# Reading a nanobody interface on a YcfA family protein, one edit at a time

The target is a YcfA family protein from Bacteria, a small, lysine-rich chain that may be one domain of something larger. The binder is a nanobody, a single antibody domain that reaches its target mainly through three loops, CDR1, CDR2 and CDR3. Every structure and every binding outcome below is computed; nothing has been measured in a lab.

Target sequence: MIGYKMTAKEIEKILKADGWYFVTAKGSHNQYKHTVKSGKVTVPNHKGDIPIGTVKAILKQAGLK

Starting nanobody: QVQLQESGGGLVQAGDSLRLSCTTSGSTIRIWLSGWFRQAPGEEREFGASINSGGRLNYADSVKGRFTISRDNAKNTVYLQMNSLKAEDTAVYYCAALIDDLLDEDNIRLYWGQGTQVTVSS

The predicted pose of the binder on its target:
Amino acid sequence: MIGYKMTAKEIEKILKADGWYFVTAKGSHNQYKHTVKSGKVTVPNHKGDIPIGTVKAILKQAGLK
Amino acid sequence: QVQLQESGGGLVQAGDSLRLSCTTSGSTIRIWLSGWFRQAPGEEREFGASINSGGRLNYADSVKGRFTISRDNAKNTVYLQMNSLKAEDTAVYYCAALIDDLLDEDNIRLYWGQGTQVTVSS
């Protein structure tokens, strides 16, 4: 499968693969924490593509980029 | 273009082992996270195992102690060693990688392989 724009579901797969787990929904966003990493990661909970700037911010929060 | 190719799937008996491979092709890329997901018929694709750029491993509870992920950076290849296979492990196994195209710094994406079938008969 060739690369494409990311959806919230794909971002959540990346987060789960890196060890983040869902904690709660707050408004239009889902919040995640990690068993050993500090802080939290917030992902929009709407369907459809996530803008690349938001994708990069989420990955940075997760320490992946 | 970036491509991921799985190999190593097949039909085995319960209790057997299999080793899956995923080779990433493409030039001028940076791989941040690699992993394996699997999808049984009628189910959503579920996480199995991962290795990040720093070497940290993560496993789903359903495979801990039986599956091992590893990486050969010289070959751009990630492996999934699957031991003590059960009928419940029957699925299409997809490798996935979070990859940054170094020629386009705004182009980070999640790439997927085409999948390799693993069937475990009892």
């Amino acid at each position: 499968m060739i690369g494409y724009k990311m959806t919230a579901k794909e971002i959540e797969k990346i987060l789960k693969a890196d060890g983040w787990y869902f904690v709660t929904a707050k408004g239009s966003h889902n919040q995640y924490k990690h068993t050993v990493k500090s802080g939290k990661v917030t992902v929009p909970n709407h369907k459809g593509d996530i803008p690349i700037g938001t994708v990069k911010a989420i990955l940075k929060q997760a320490g992946l980029k | 273009q970036v491509q991921l190719q799985e190999s190593g799937g097949g039909l085995v008996q319960a209790g057997d082992s299999l080793r899956l491979s995923c080779t990433t092709s493409g030039s001028t890329i940076r791989i941040w996270l690699s992993g394996w997901f699997r999808q049984a018929p009628g189910e959503e694709r579920e996480f199995g195992a991962s290795i990040n750029s720093g070497g940290r491993l993560n496993y789903a509870d359903s495979v801990k102690g039986r599956f091992t992920i590893s990486r050969d950076n010289a070959k751009n290849t990630v492996y999934l060693q699957m031991n003590s296979l059960k009928a419940e492990d029957t699925a299409v196994y997809y490798c996935a990688a979070l990859i940054d195209d170094l020629l386009d710094e705004d182009n980070i994406r999640l790439y997927w392989g085409q999948g390799t079938q693993v069937t475990v008969s009892s």

Residues are numbered sequentially along each chain, so nanobody positions may differ from standard antibody schemes.

## The site and the starting interface

The modelled site combines greasy side chains, exposed backbone and many positive charges. The binder's Leu98 and Leu110, both in CDR3, pack on the target's Ile14, and Leu98 also reaches Leu59. In CDR2, the binder's Ser50 and Asn58 hydrogen-bond to backbone around the target's Lys16 and Ala17. Two binder aspartates in CDR3 form salt bridges with target lysines: Asp100 with Lys65, and Asp106 with Lys56. At another edge, the binder's Arg109 and Tyr111 lie against the target's first few residues.

Each step below edits the best design so far, called the baseline. A contact in a model shows where a residue sits, not how much it matters, so each edit is a small test.

## CDR2 and the Gly3 edge

Step 1 makes two edits: threonine in place of Asn58 and isoleucine in place of Arg109. The binder's Asn58 side chain hydrogen-bonds to the backbone of the target's Lys16 and Ala17. Arg109 hydrogen-bonds to the backbone of Gly3 and packs on Gly3 and Tyr4. The pair underperforms in silico by a wide margin, and the baseline stands. Neither new side chain is placed reliably. Isoleucine cannot hydrogen-bond through its side chain, which may contribute, but the two effects cannot be separated here.

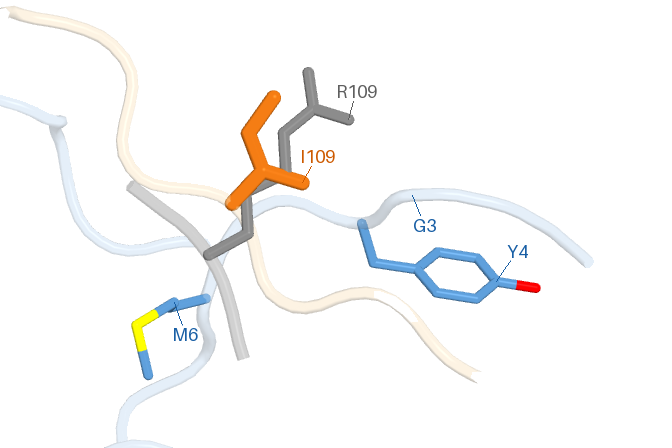
Isoleucine (orange) in place of the binder's Arg109 (gray), near the target's Gly3, Tyr4 and Met6 (blue). Throughout, dashed lines are the polar contacts of just the one model drawn; the text goes by what most predictions agree on, which may be fewer bonds.

Step 2 puts serine in place of Asn58 and lysine in place of Tyr111. Asn58 has the backbone contacts just described, while the binder's Tyr111 packs on the target's Ile2 and Gly3. Together the edits are predicted to diminish binding severely, so neither is kept. The model is unsure of both new side chains. Serine is shorter than asparagine and may not span the same gap, though this pair alone cannot assign the blame.

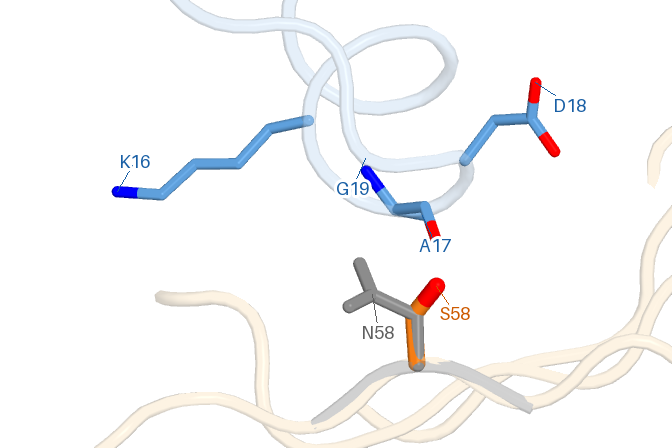
Serine in place of the binder's Asn58, laid onto the earlier design's pose, with the target's Lys16, Ala17, Asp18 and Gly19.

Step 3 is a single edit, lysine in place of Arg109, the residue that touches the target's Gly3 and Tyr4. Positive charge is preserved. Even so, the variant underperforms in silico, and arginine stays. The lysine's position is uncertain, but the result suggests that charge alone does not replace arginine's broader hydrogen-bonding group.

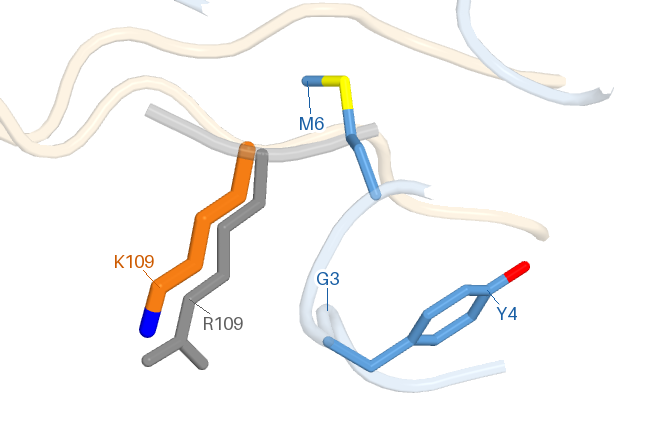
Lysine in place of the binder's Arg109, laid onto the earlier design's pose, with the target's Gly3, Tyr4 and Met6.

Step 4 combines aspartate in place of Glu105 with isoleucine in place of Arg109. The binder's Glu105, in CDR3, only grazes the target's Lys56; Arg109 holds the Gly3 edge. Predicted binding falls steeply, and the baseline is unchanged. Neither replacement has a trustworthy position. Losing arginine's polar group is again a plausible factor, but the shortened acid at 105 is not tested separately.

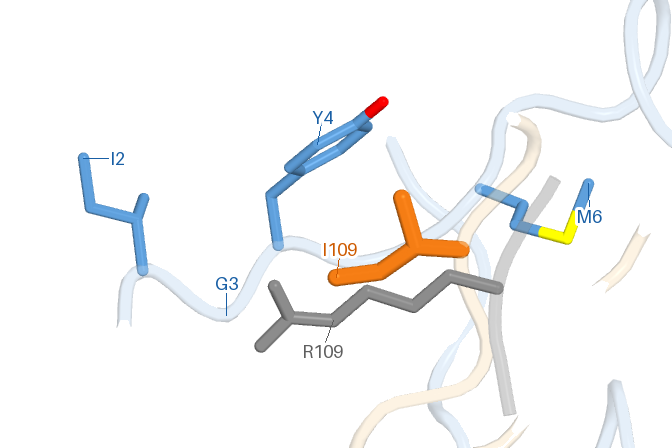
Isoleucine in place of the binder's Arg109, with the target's Ile2, Gly3, Tyr4 and Met6.

Step 5 returns to that glutamate alone, with histidine in place of Glu105. The old residue's contact with the target's Lys56 is marginal. The variant performs on a par with the baseline in silico, and glutamate is retained. Histidine makes no lasting contact with the target, and the binder's Arg109 loses its hydrogen bond and packing at Gly3. One reading is that a weak contact at 105 costs little to remove.

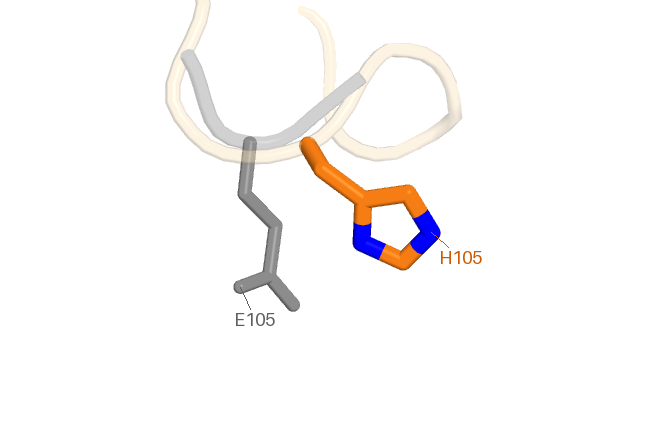
Histidine in place of the binder's Glu105, with no target residue close enough to be drawn.

Step 6 places asparagine in place of Arg109, exchanging a long, charged side chain for a short, neutral one that can still hydrogen-bond. It is predicted to diminish binding, and Arg109 remains. The model does not settle on a position for the asparagine. Its shorter reach is a reasonable suspect at this edge, where the target offers Gly3 and Tyr4.

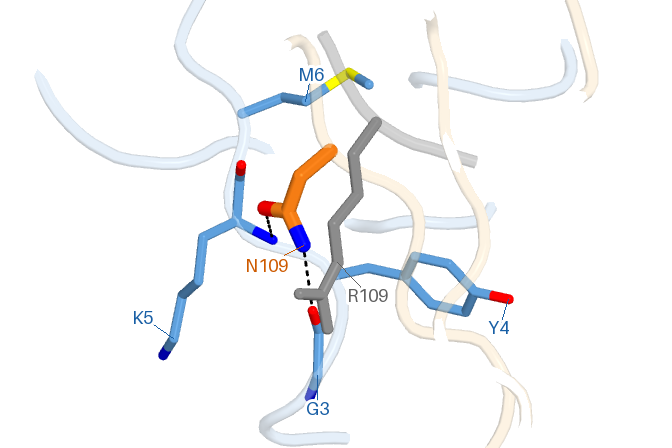
Asparagine in place of the binder's Arg109, with the target's Gly3, Tyr4, Lys5 and Met6.

## From the Ala17 backbone to the first residues

Step 7 brings tyrosine in place of Ser50 and lysine in place of Leu98. The binder's Ser50 packs on the target's Ala17 and hydrogen-bonds to its backbone; Leu98 packs on Ile14 and Leu59. The double variant underperforms in silico by a large margin and is dropped. The new side chains cannot be located with confidence. A bulky ring at 50 and a charge at 98 both look poorly matched to their surroundings, but their shares are unknown.

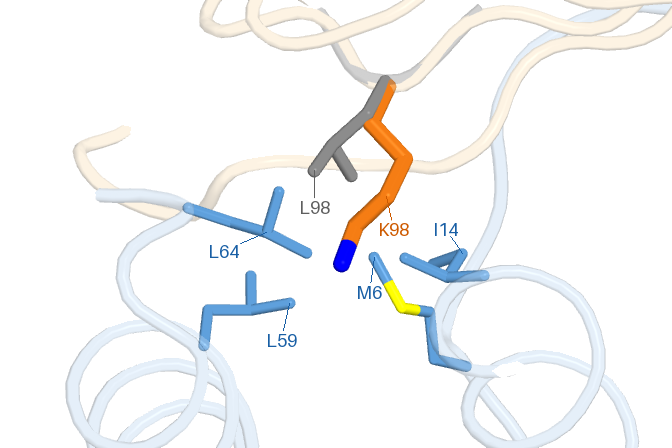
Lysine in place of the binder's Leu98, laid onto the earlier design's pose, with the target's Met6, Ile14, Leu59 and Leu64.

Step 8 pairs threonine in place of Ser50 with asparagine in place of Arg56. Ser50 sits against the target's Ala17. Arg56, also in CDR2, hydrogen-bonds to His34 while lying near the like-charged Lys37. The pair is predicted to diminish binding, so both original residues stay. Neither replacement is confidently positioned. Threonine keeps serine's hydroxyl but adds bulk, which may be unwelcome beside Ala17; the contribution of position 56 remains open.

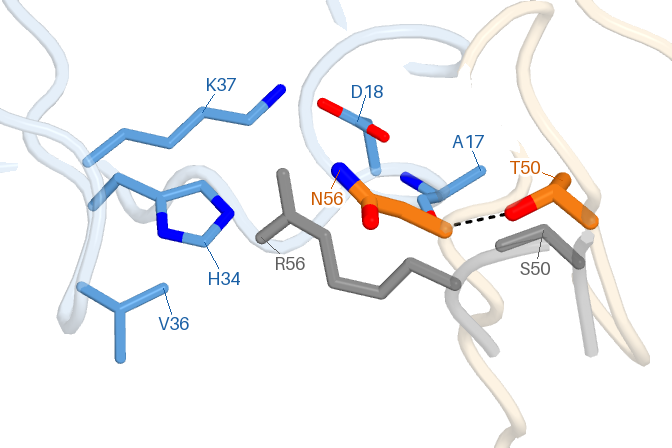
Threonine in place of the binder's Ser50 and asparagine in place of Arg56, with the target's Ala17, Asp18, His34, Val36 and Lys37.

Step 9 sets threonine in place of Arg109, whose contacts are still the target's Gly3 and Tyr4. Threonine is small and uncharged, with one hydroxyl. In silico it falls far below the baseline, which does not change. No dependable position emerges for it. As with asparagine, a short side chain may simply offer too little here.

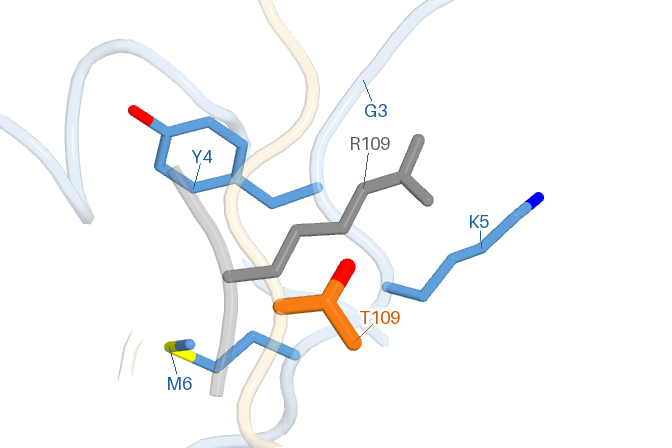
Threonine in place of the binder's Arg109, with the target's Gly3, Tyr4, Lys5 and Met6.

Step 10 tests lysine in place of Tyr111 by itself. The tyrosine packs on the target's Ile2 and Gly3. This variant outperforms the baseline in silico and becomes the new one, carrying Lys111 forward. Yet the lysine has no stable contact with the target, Arg109 gives up its hydrogen bond and packing at Gly3, and the binder's Arg30 comes near the like-charged Lys65. These contacts do not explain the gain. They do show that Tyr111 is dispensable in the prediction, and they shift suspicion for step 2 toward the serine at 58.

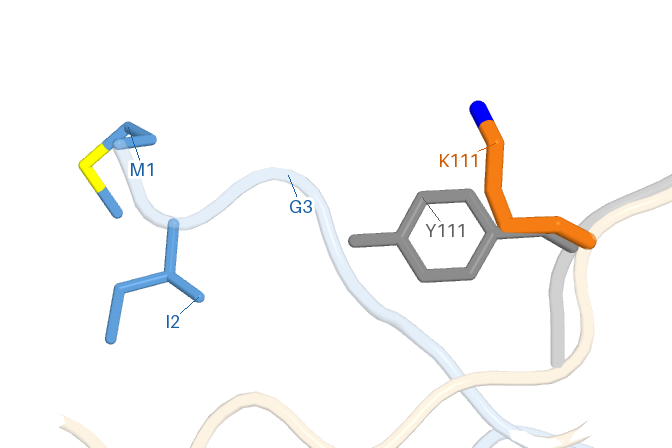
Lysine in place of the binder's Tyr111, with the target's Met1, Ile2 and Gly3.

## Lys56, Lys65 and the greasy patch

Step 11 makes two edits: leucine in place of Trp32, in CDR1, and asparagine in place of Asp106, in CDR3. In the current baseline, the binder's Trp32 packs on the target's Lys65, and Asp106 forms a salt bridge with Lys56. The pair is predicted to boost binding, and both edits join the baseline. Leu32 still packs on Lys65, Asn106 hydrogen-bonds to Lys56, and the binder's Ile108 now also packs on Ile52. That added greasy contact may help, but neither edit can claim the gain alone.

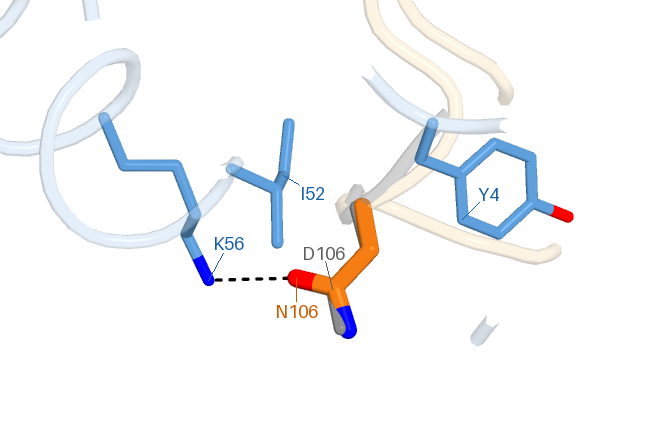
Asparagine in place of the binder's Asp106, with the target's Tyr4, Ile52 and Lys56.

Step 12 substitutes isoleucine in place of Leu98, which packs on the target's Ile14 and Leu59. The two side chains are equally greasy and the same size, differing only in where they branch. Predicted binding nevertheless drops sharply, and leucine stays. Isoleucine keeps Ile14 but loses Leu59; elsewhere, the binder's Leu33 leaves Ala17 and Trp112 leaves Lys13. Side-chain shape, not just greasiness, seems to count here.

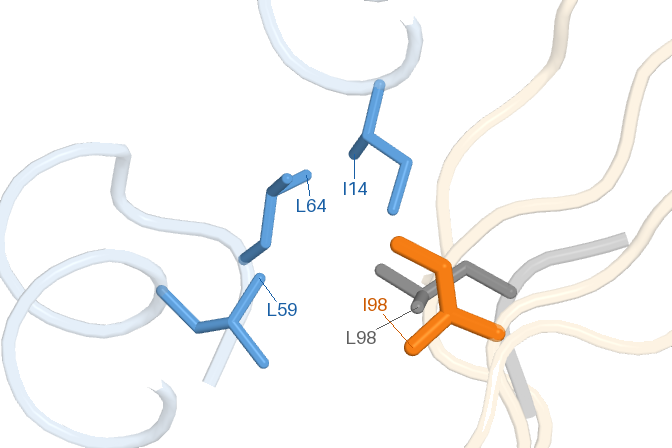
Isoleucine in place of the binder's Leu98, with the target's Ile14, Leu59 and Leu64.

Step 13 puts threonine in place of Asn107, a CDR3 residue that packs on the target's Tyr4. The variant underperforms in silico, and asparagine is kept. Threonine has no settled contact with the target. The binder's Leu98 gains Met6 and the backbone of Glu105 gains a hydrogen bond to Lys56, but Leu32 and Leu33 lose their packing on Lys65 and Ala17. The smaller side chain may not reach Tyr4 as well.

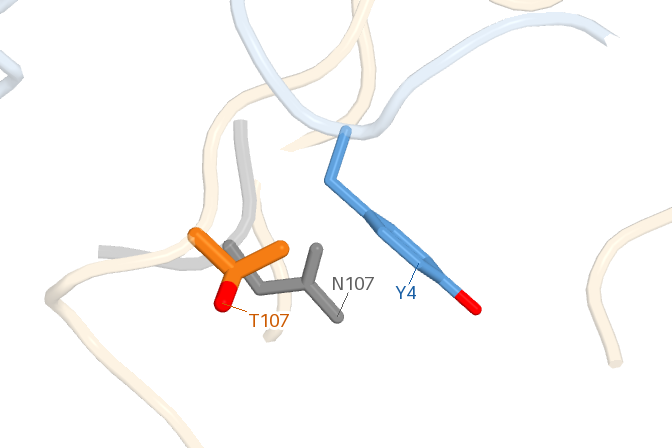
Threonine in place of the binder's Asn107, with the target's Tyr4.

Step 14 joins leucine in place of Asn106 with lysine in place of Leu110. Asn106 hydrogen-bonds to the target's Lys56, while Leu110 packs on Glu10 and Ile14. The combination is predicted to diminish binding heavily, leaving the baseline as it was. Both new side chains are poorly resolved in the model. Leucine cannot hydrogen-bond to Lys56 through its side chain, and lysine brings charge to a greasy contact; either could hurt.

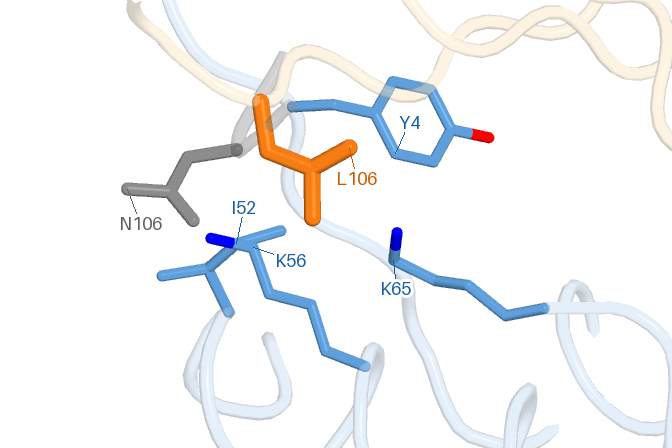
Leucine in place of the binder's Asn106, with the target's Tyr4, Ile52, Lys56 and Lys65.

Step 15 introduces phenylalanine in place of Leu110, exchanging one greasy side chain for a larger, aromatic one beside the target's Glu10 and Ile14. In silico the result is level with the baseline, and leucine is retained for now. Phenylalanine still packs on Ile14 but not Glu10, while the binder's Leu98 adds Leu64. Keeping a greasy partner for Ile14 may be why little changes.

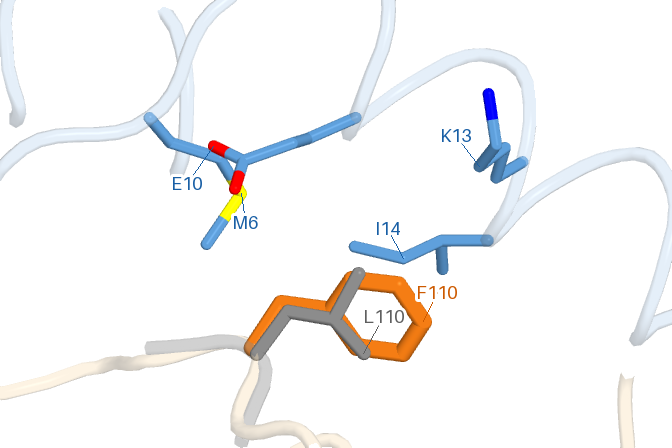
Phenylalanine in place of the binder's Leu110, with the target's Met6, Glu10, Lys13 and Ile14.

## CDR2 beside Ala17 and Lys37

Step 16 tries glutamine in place of Ser50, which packs on the target's Ala17 and hydrogen-bonds to its backbone. Glutamine is also polar, but considerably longer. It underperforms in silico by a wide margin, and serine remains. The glutamine has no reliable position. Since this is a single edit, the loss belongs to position 50, where extra length is the likeliest problem.

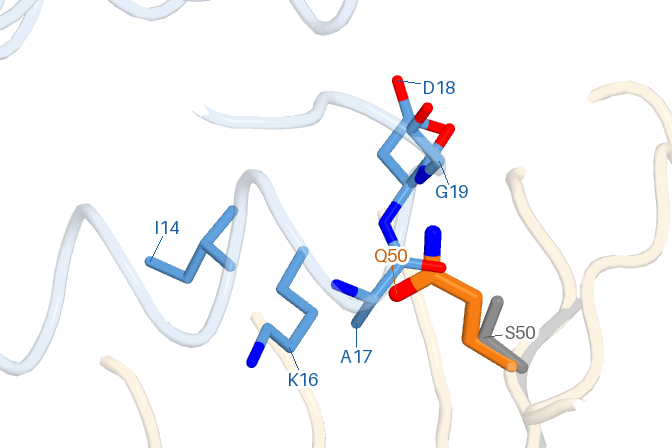
Glutamine in place of the binder's Ser50, laid onto the earlier design's pose, with the target's Ile14, Lys16, Ala17, Asp18 and Gly19.

Step 17 combines glutamine in place of Arg30 with aspartate in place of Ser50. The binder's Arg30, in CDR1, lies near the like-charged Lys65 of the target; Ser50 holds Ala17. Predicted binding declines greatly, and neither edit is adopted. Neither new side chain is pinned down. Aspartate puts a negative charge where a small neutral group sat, a possible cause, but the role of Arg30 stays unresolved.

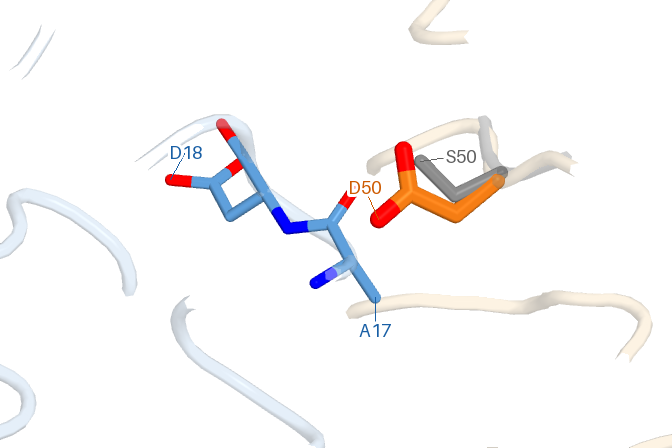
Aspartate in place of the binder's Ser50, laid onto the earlier design's pose, with the target's Ala17 and Asp18.

Step 18 puts tyrosine in place of Leu98, replacing the compact side chain on the target's Ile14 and Leu59 with a large ring bearing a hydroxyl. The variant is far weaker than the baseline in silico, so Leu98 stays. The ring's placement is uncertain. Its size is a likely difficulty, in keeping with the shape sensitivity seen with isoleucine.

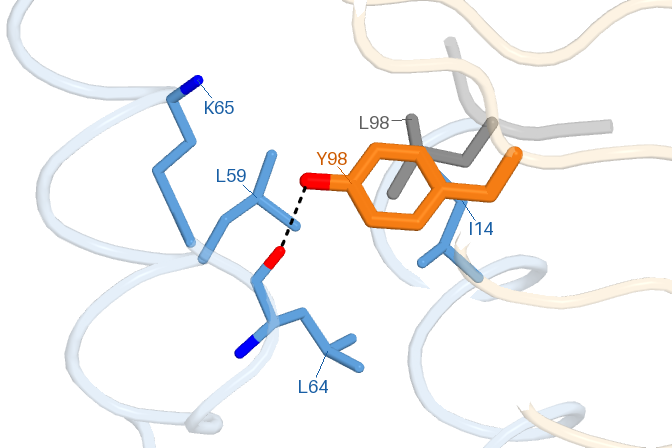
Tyrosine in place of the binder's Leu98, with the target's Ile14, Leu59, Leu64 and Lys65.

Step 19 makes two edits: glycine in place of Arg56 and phenylalanine in place of Leu110. In this baseline, Arg56 makes only slight contact with the target's Val36 and Lys37, and Leu110 packs on Glu10 and Ile14. The pair outperforms the baseline in silico, and both edits are carried forward. Gly56 makes no durable contact, while Phe110 packs on Ile14. Around the target's Asp18, the binder's Leu33 and Asn58 gain packing and Asn52 gains a hydrogen bond; packing by Leu32 on Lys65, and by Leu33 and Ser50 on Ala17, is lost. Phenylalanine alone made little difference, so the gain points to glycine or to the combination, perhaps through removing a positive charge near Lys37.

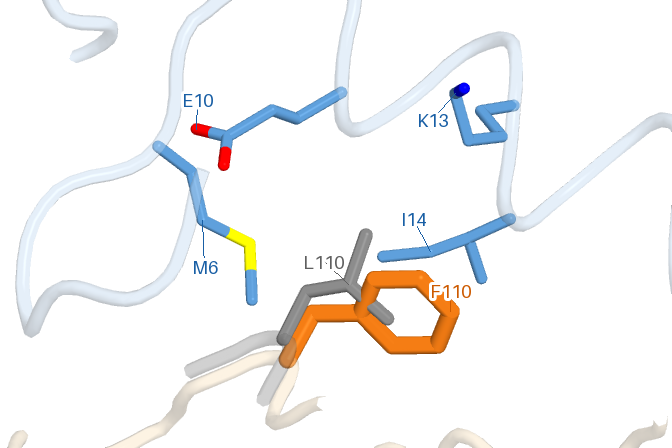
Phenylalanine in place of the binder's Leu110, with the target's Met6, Glu10, Lys13 and Ile14.

## The whole complex

The design from step 19 is the overall best, and its predicted binding is far better than the starting nanobody's. It carries Leu32, Gly56, Asn106, Phe110 and Lys111.

Final nanobody: QVQLQESGGGLVQAGDSLRLSCTTSGSTIRILLSGWFRQAPGEEREFGASINSGGGLNYADSVKGRFTISRDNAKNTVYLQMNSLKAEDTAVYYCAALIDDLLDENNIRFKWGQGTQVTVSS

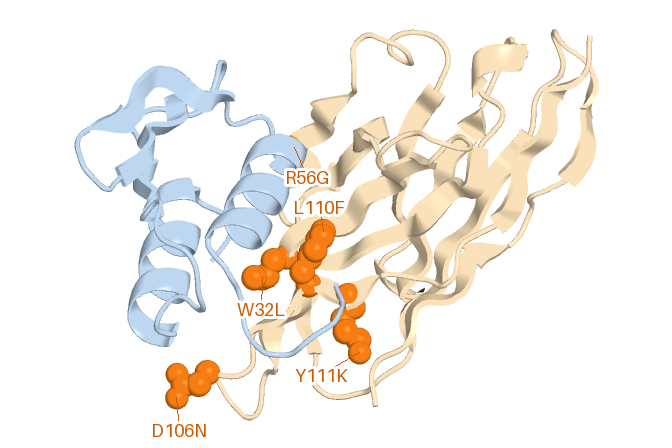
The final complex, with the target in pale blue, the binder in pale orange, and the side chains that differ from the start as orange spheres.

## What this target wants from a binder

The predictions favor a compact, greasy side chain facing the target's Ile14 and Leu59. Leucine at binder position 98 fills that role; isoleucine and tyrosine each fail alone, and lysine fails as part of a pair. Position 110, also against Ile14, is more tolerant: leucine and phenylalanine both serve, while lysine appears only in a losing pair.

Beside the target's Ala17, the predictions favor a small, neutral, polar residue. Serine at binder position 50 keeps its hydrogen bond to the backbone there in the final model. Glutamine is harmful alone, and tyrosine, threonine and aspartate all appear in losing pairs. Asparagine at 58 also looks valuable, bonding to the backbone of Lys16 and Ala17 and packing on Asp18 and Gly19. Its serine and threonine replacements were tested only in pairs, though the success of Lys111 alone makes serine the likelier fault in its pair.

The target's lysines call for acidic or neutral polar partners. In the final model, the binder's Asp100 pairs with Lys65, while Glu105 and Asn106 engage Lys56. A formal charge at 106 is not essential in the prediction, and Glu105 tolerates histidine in the starting design. Near Lys37, giving up arginine at 56 may help, though that evidence comes from pairs.

Near the target's first residues, the predictions favor arginine at 109: lysine, asparagine and threonine all do worse alone. Its bond to Gly3 is not the whole story, since designs without it hold steady or improve. Asparagine at 107 is preferred to threonine beside Tyr4, whereas Tyr111 can be given up. The broad cautions are to avoid bulk at 50, changes of shape at 98, and short replacements for Arg109.